Interviewer: The target is a bacterial protein with a NifU C-terminal domain, a family linked to iron-sulfur cluster assembly. Its site combines helical surfaces with a loop carrying a phenylalanine.

The target sequence is: MVEETQFGSADSPQDDFVSRVRAALEQVRPYLQMEGGDVEMVEVVGRDVKVRLLGACSGCPFSTYTLKVGIEQTLRKEIPEFGNLIEVK

The starting 93-residue minibinder is: SRVERELRRLDREAHEAAMKILRLIVRFVPGDRAARREIERDLRRARRFVRRELRRASDARVRRYLRMLRREFARIGRAYEFLADLVDRKDAQ

The two are predicted to dock like this:
Amino acid sequence: MVEETQFGSADSPQDDFVSRVRAALEQVRPYLQMEGGDVEMVEVVGRDVKVRLLGACSGCPFSTYTLKVGIEQTLRKEIPEFGNLIEVK
Amino acid sequence: SRVERELRRLDREAHEAAMKILRLIVRFVPGDRAARREIERDLRRARRFVRRELRRASDARVRRYLRMLRREFARIGRAYEFLADLVDRKDAQ
Repeated sequence: MVEETQFGSADSPQDDFVSRVRAALEQVRPYLQMEGGDVEMVEVVGRDVKVRLLGACSGCPFSTYTLKVGIEQTLRKEIPEFGNLIEVK
Repeated sequence: SRVERELRRLDREAHEAAMKILRLIVRFVPGDRAARREIERDLRRARRFVRRELRRASDARVRRYLRMLRREFARIGRAYEFLADLVDRKDAQ
């Protein structure tokens, strides 16, 4: 029998996941800002996280990808169940 | 043209080096000293490559591209340092 409680819904599995995503993104933001960029959380769908990169260098061959690696690896190391990072425009 | 061929060569070599380093960074885990040494070695090699090419280059477009590559490898190095520090903090807990 699955236990349900009115008092546990504030920490639902999806709400907990979103909270940990926000915390991880806040952890990576100082690094991004030092690099001249930033990140915005757009949407969380299941275990996937959609973000928008801000301030990426136009015409730089690897800048966007390097910043995306920083964000993705921070999420993956902080959140074991994390799925995919999806960059949106 | 000769400049265009040179830019394509530099782009190919830089892309190959950068992707190798970034793939190693993606797979890097706590306690993997061999992976860290390889990343650090490859970063040193890439930065050295750009320095050597800058000493050779006279064309303004080539020099501008090389300066951009220098910034890009510095950025990759800082990404590595950030993630390595993150991993070290978690390993200490």

How do they meet?

Designer: The binder's first and third helices lie against the site. All structures and binding effects here are computed from modelled interfaces, not measured. Each step mutates the template, meaning the best design so far.

Interviewer: Take A18->F + F82->L + L86->S. Binder A18 touches target F62, F82 meets target V28 and Y31, and L86 meets target T74 and K77.

Designer: This is predicted to weaken binding greatly. No reliable complex emerges, perhaps because one contact is crowded while others lose hydrophobic surface.

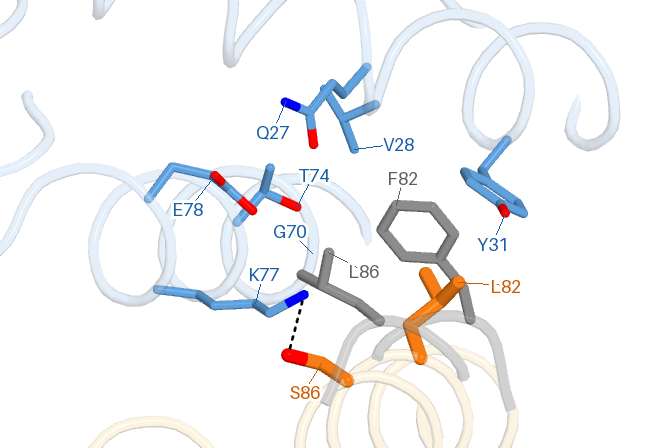
F82->L + L86->S near target V28, Y31, T74 and K77, with old side chains gray, new ones orange and target residues blue. Throughout, dashed lines are the polar contacts of just the one model drawn; the discussion ignores those that don't recur across predictions.

Interviewer: What about H15->N + L22->Y + Y65->V? H15 rests on target F62 and L22 on target Y65 and V69, while the binder's own Y65 grazes target P61.

Designer: The variant is expected to be a far weaker binder, with no dependable placement. Tyrosine may fit poorly where leucine sat, though the mutations cannot be separated.

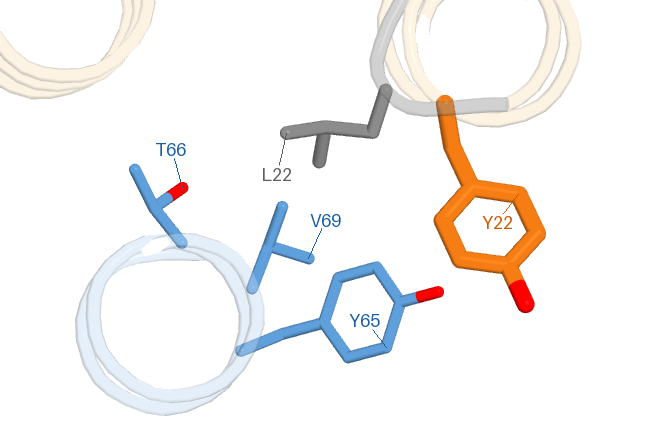
L22->Y, overlaid on the template's pose, beside target Y65, T66 and V69.

Interviewer: And Y65->Q + E72->D + K90->G? Binder Y65 skims the target loop, E72 hydrogen-bonds to that loop's F62 and S63, and K90 pairs with target E78.

Designer: Together they are predicted to diminish binding sharply. The arrangement is uncertain, but glycine cannot keep the salt bridge and may loosen the third helix.

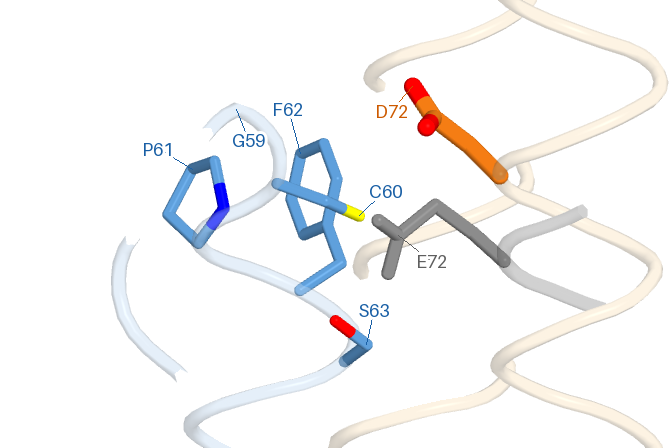
E72->D beside the target loop from G59 to S63.

Interviewer: M68->V + F82->H changes the side chains lying against target C60 and P61, and target V28 and Y31, respectively. What follows?

Designer: A much weaker binder is expected, without a convincing complex. Valine has less reach and histidine is more polar, so packing may suffer at both places.

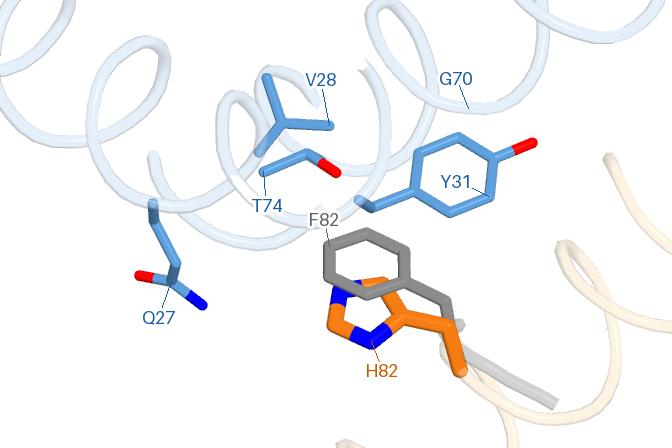
F82->H, superimposed on the template's pose, near target Q27, V28 and Y31.

Interviewer: How about M68->G + E72->R? Both original residues press against the target loop, around C60 and P61.

Designer: The pair is predicted to weaken binding severely, leaving the binder's position unresolved. Glycine removes a packing side chain, and arginine probably cannot replace glutamate as a hydrogen-bond acceptor.

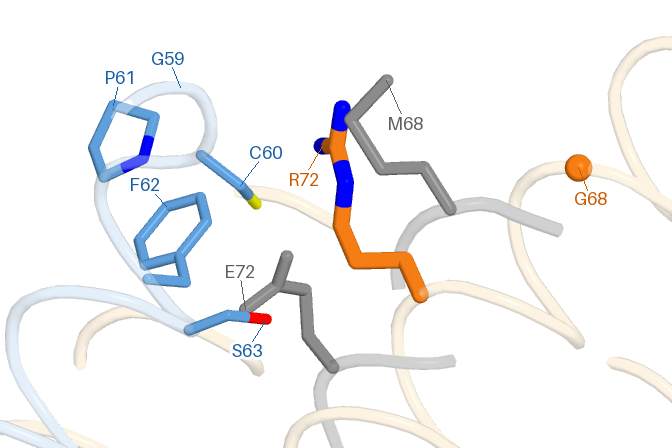
M68->G + E72->R facing target C60, P61, F62 and S63.

Interviewer: Consider V26->N + I76->L. V26, on the first helix, contacts target V69 and Q73; I76, on the third, contacts target T66.

Designer: That is expected to be a far weaker binder. No trustworthy interface forms; asparagine's polarity or leucine's different branching could disturb the fit.

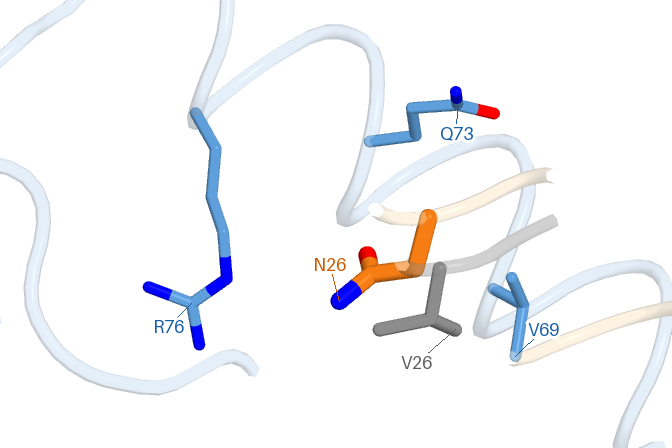
V26->N near target V69, Q73 and R76.

Interviewer: What does I76->N + A79->F + V87->Q do? These third-helix residues touch target T66, Y31 and K77, respectively.

Designer: It is predicted to diminish binding greatly, and the new contacts cannot be assigned. Making hydrophobic positions polar may be costly, and a rigid ring may not suit position 79.

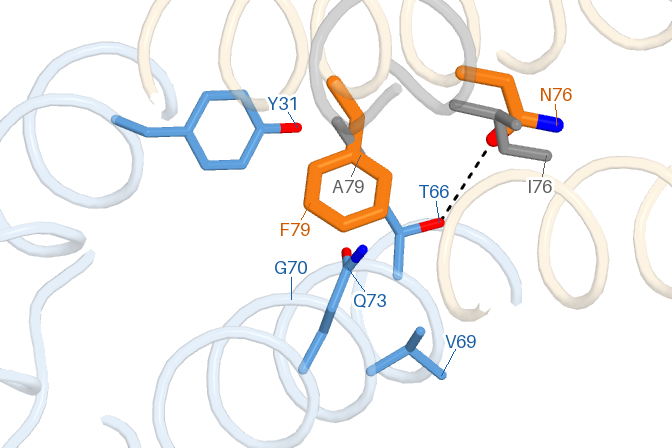
I76->N + A79->F among target Y31, T66, V69 and G70.

Interviewer: And M68->Q + L83->S, where M68 leans on target C60 and P61, and L83 on target Q73?

Designer: This is predicted to weaken binding. Q68 hydrogen-bonds to the target G59 backbone and S83 still meets target Q73, but binder E72 and R75 lose hydrogen bonds to target S63. Those losses and serine's smaller surface may outweigh the gain.

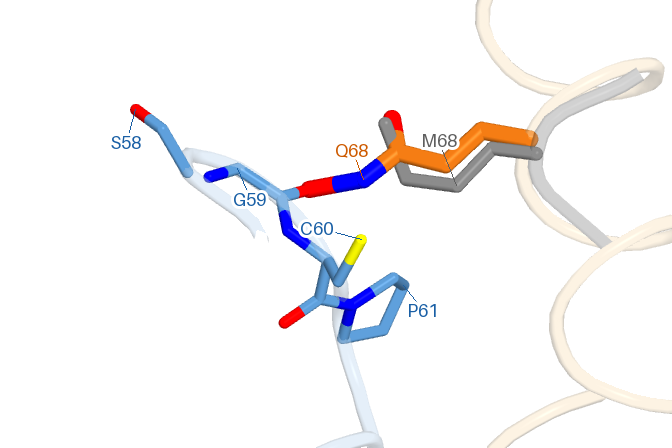
M68->Q alongside target S58, G59, C60 and P61.

Interviewer: A14->Y + L83->Y replaces residues touching target F62 and Q73. How does it fare?

Designer: It is expected to be a much weaker binder, with no settled orientation. Either tyrosine might be too bulky. The starting design remains the template.

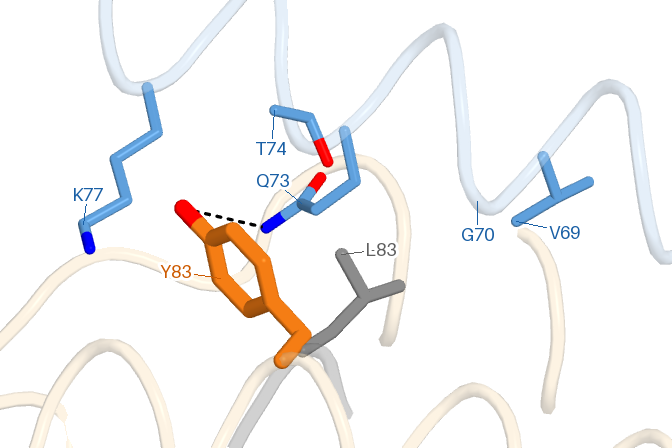
L83->Y near target G70, Q73, T74 and K77.

Interviewer: What of A14->V + L86->D? A14 sits against target F62, and L86 against target T74 and K77.

Designer: These are predicted to diminish binding heavily. Without a credible complex, I can only infer that aspartate sacrifices hydrophobic contact and may repel nearby target E78.

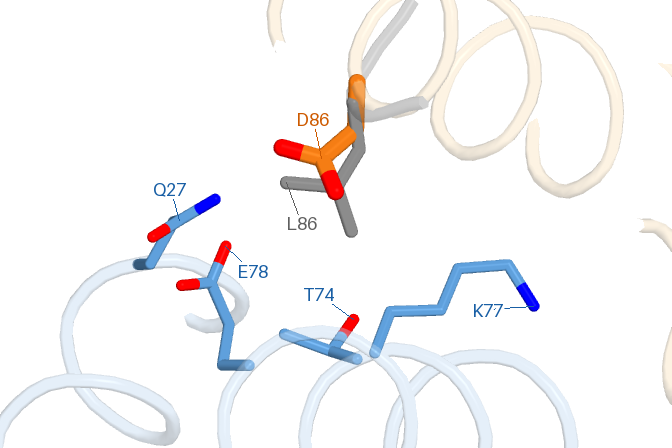
L86->D, placed on the template's pose, near target T74, K77 and E78.

Interviewer: Now E13->L + A79->L. E13 has no consistent target contact, while A79 touches target Y31.

Designer: This is predicted to boost binding, and it becomes the template. L79 reaches target Y31, T66 and V69, and the backbone of binder R75 gains a hydrogen bond to target Y31. Leucine plausibly fills space that alanine left empty, although L13, still off the interface, could contribute indirectly.

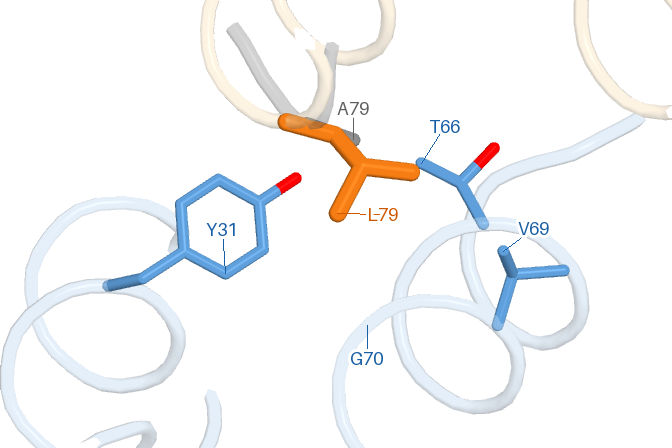
A79->L among target Y31, T66, V69 and G70.

Interviewer: From there, what about D11->E + H15->F + E72->D? D11 lacks a regular partner, H15 touches target F62, and E72 lies along the target loop, hydrogen-bonding to its S63.

Designer: Predicted binding is about the same, so the template stays. F15 keeps the contact with target F62, and D72 hydrogen-bonds to that residue's backbone. One loop interaction apparently substitutes for another.

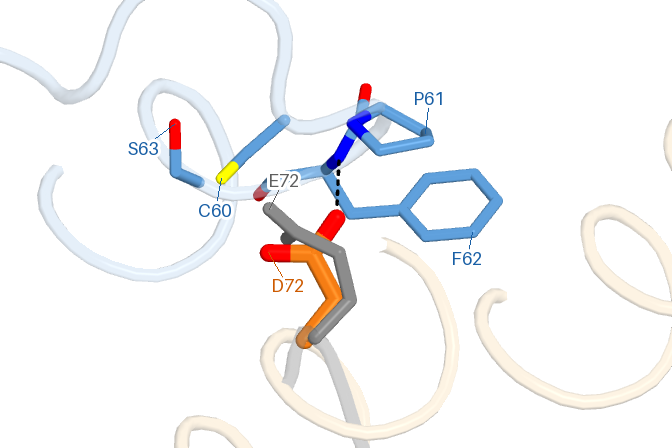
E72->D beside target C60, P61, F62 and S63.

Interviewer: And V26->A + A84->S? V26 meets target V69 and Q73, while A84 makes no lasting contact.

Designer: Binding is expected to hold level, and neither mutation is kept. A26 loses target V69 but forms a backbone hydrogen bond to target Q73, possibly an even trade.

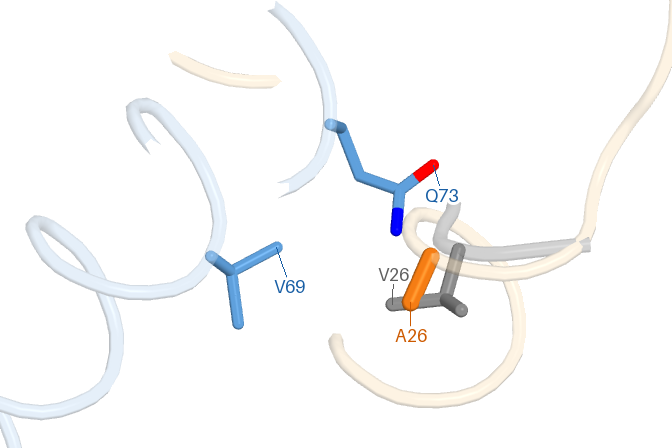
V26->A next to target V69 and Q73.

Interviewer: A60->R + G77->A + A84->S alters third-helix residues with no persistent target contact. What happens?

Designer: Essentially no change is predicted, and the template stands. The replacements also stay off the target, which probably explains it.

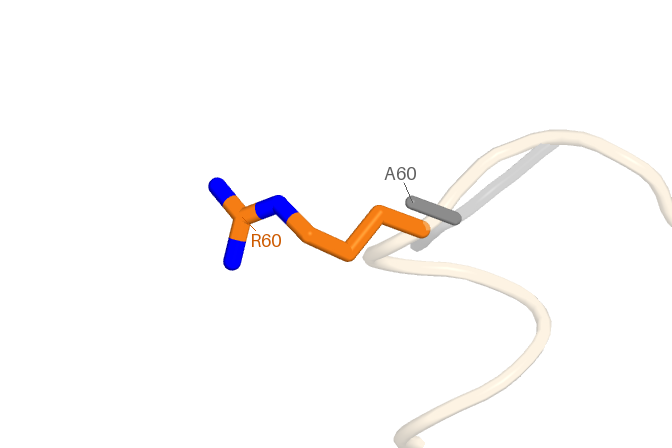
A60->R, with no target residue close enough to draw.

Interviewer: How about A14->M + R78->Y? A14 touches target F62, and R78 forms a salt bridge with target E35.

Designer: That is predicted to weaken binding greatly. M14 only brushes target F62, Y78 rests on target M34, and binder R75 loses hydrogen bonds to target Y31 and E35. Disrupting this polar network may be responsible, though every variant enlarging A14 also fares badly.

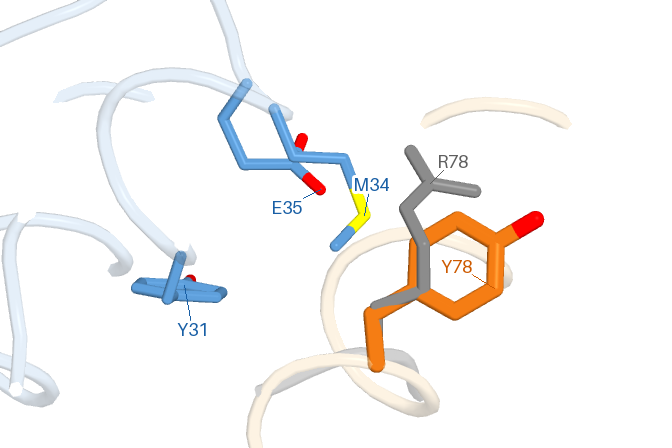
R78->Y near target Y31, M34 and E35.

Interviewer: Take R23->D + V26->A + P30->A, all in the first helix. Only V26 steadily touches the target, at V69 and Q73.

Designer: The combination is predicted to strengthen binding and becomes the template. A26 hardly reaches target Q73, but binder V29 now meets target Q73 and K77, and I76 meets target T66. Since V26->A gave no gain alongside A84->S, D23 or A30 may matter without contacting the target; removing proline could let the helix settle differently.

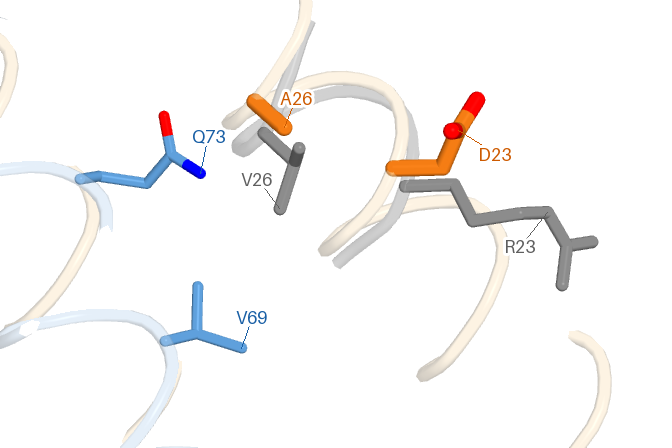
R23->D + V26->A with target V69 and Q73.

Interviewer: What about A26->Y + E72->S + K90->Y? Here A26 grazes target Q73, E72 touches target F62, and K90 lies against target K77 while pairing with target E78.

Designer: A weaker binder is expected, so these are dropped. Y26 contacts target V69 and Q73 and hydrogen-bonds to the target's own E72, while S72 bonds to the target P61 backbone. Y90 keeps target K77 but loses the salt bridge, which may help outweigh those additions.

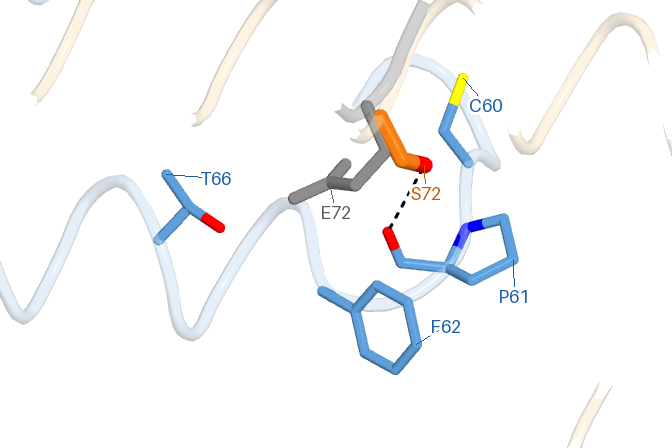
E72->S near target C60, P61, F62 and T66.

Interviewer: And L69->Q + R75->K? L69 has no stable target partner. R75 touches target T66, hydrogen-bonds to target Y31 and E35, and forms a salt bridge with the latter.

Designer: Predicted binding barely moves, leaving the template in place. K75 loses the salt bridge but keeps its backbone bond to target Y31 and gains a hydrogen bond to target S63, which may compensate.

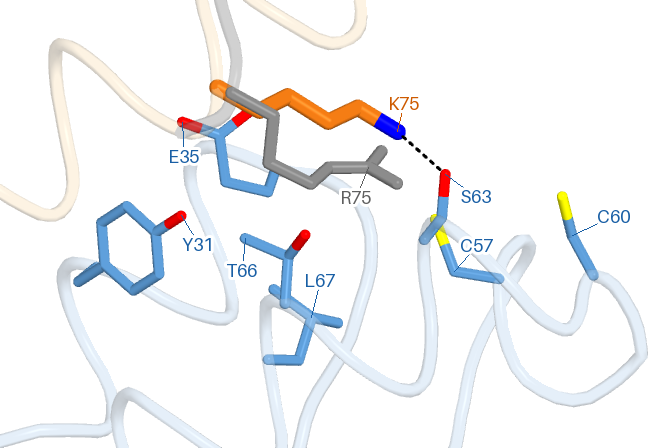
R75->K among target Y31, E35, S63 and T66.

Interviewer: Consider M19->Y + E72->W + R75->I. M19 contacts target F62 and Y65, E72 touches target F62, and R75 engages target Y31, E35 and T66.

Designer: Binding is expected to be similar, and the template is retained. Y19 keeps target Y65, W72 lies on target F62 and hydrogen-bonds to target T66, and I75 preserves packing and the backbone bond to target Y31. Tryptophan's contacts may offset the lost salt bridge.

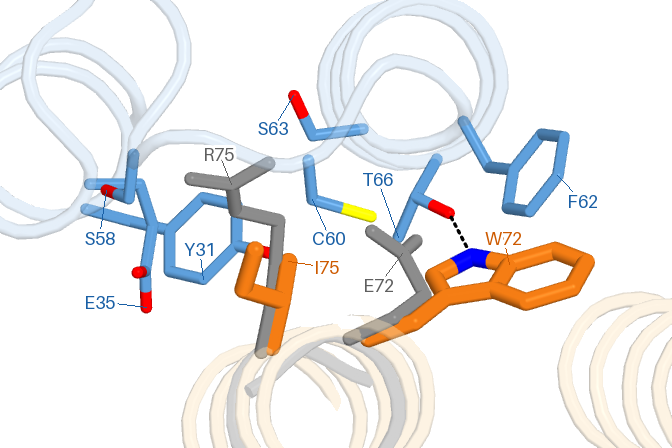
E72->W + R75->I near target Y31, E35, F62 and T66.

Interviewer: Which design is best overall?

Designer: The one carrying E13->L + R23->D + V26->A + P30->A + A79->L, expected to be a far stronger binder than the start, with a confidently modelled interface.

Its sequence is: SRVERELRRLDRLAHEAAMKILDLIARFVAGDRAARREIERDLRRARRFVRRELRRASDARVRRYLRMLRREFARIGRLYEFLADLVDRKDAQ

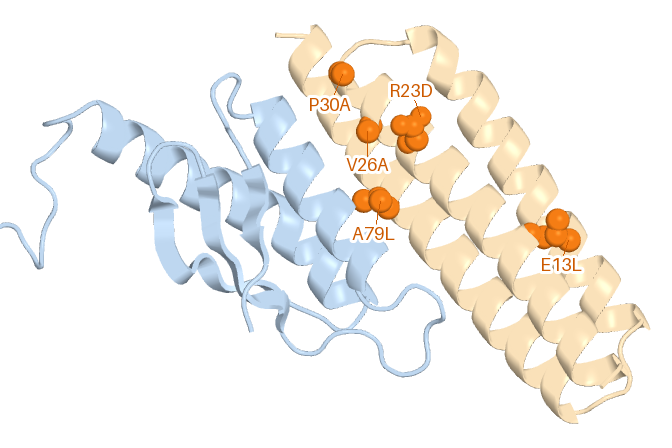
The final complex, with the target pale blue, the binder pale orange and side chains differing from the start as orange spheres.

Interviewer: So what does this target want from a binder?

Designer: The predictions favor well-fitted hydrophobic side chains on both helices. On the first, A18, M19 and L22 cover target F62, Y65 and V69, while V29 reaches target Q73 and K77. On the third, L79 and F82 lie against target Y31, and I76, L83, L86 and V87 follow the target helix from T66 to K77. Positive charges at binder 78 and 90 pair with target E35 and E78. Binder positions 72 and 75 accept some quite different side chains when contacts are preserved or replaced.

The predictions disfavor combinations that enlarge A14 or A18, make the hydrophobic face polar, or remove the charge at 78 or 90. Because every step combines mutations, each preference for a single position remains an inference.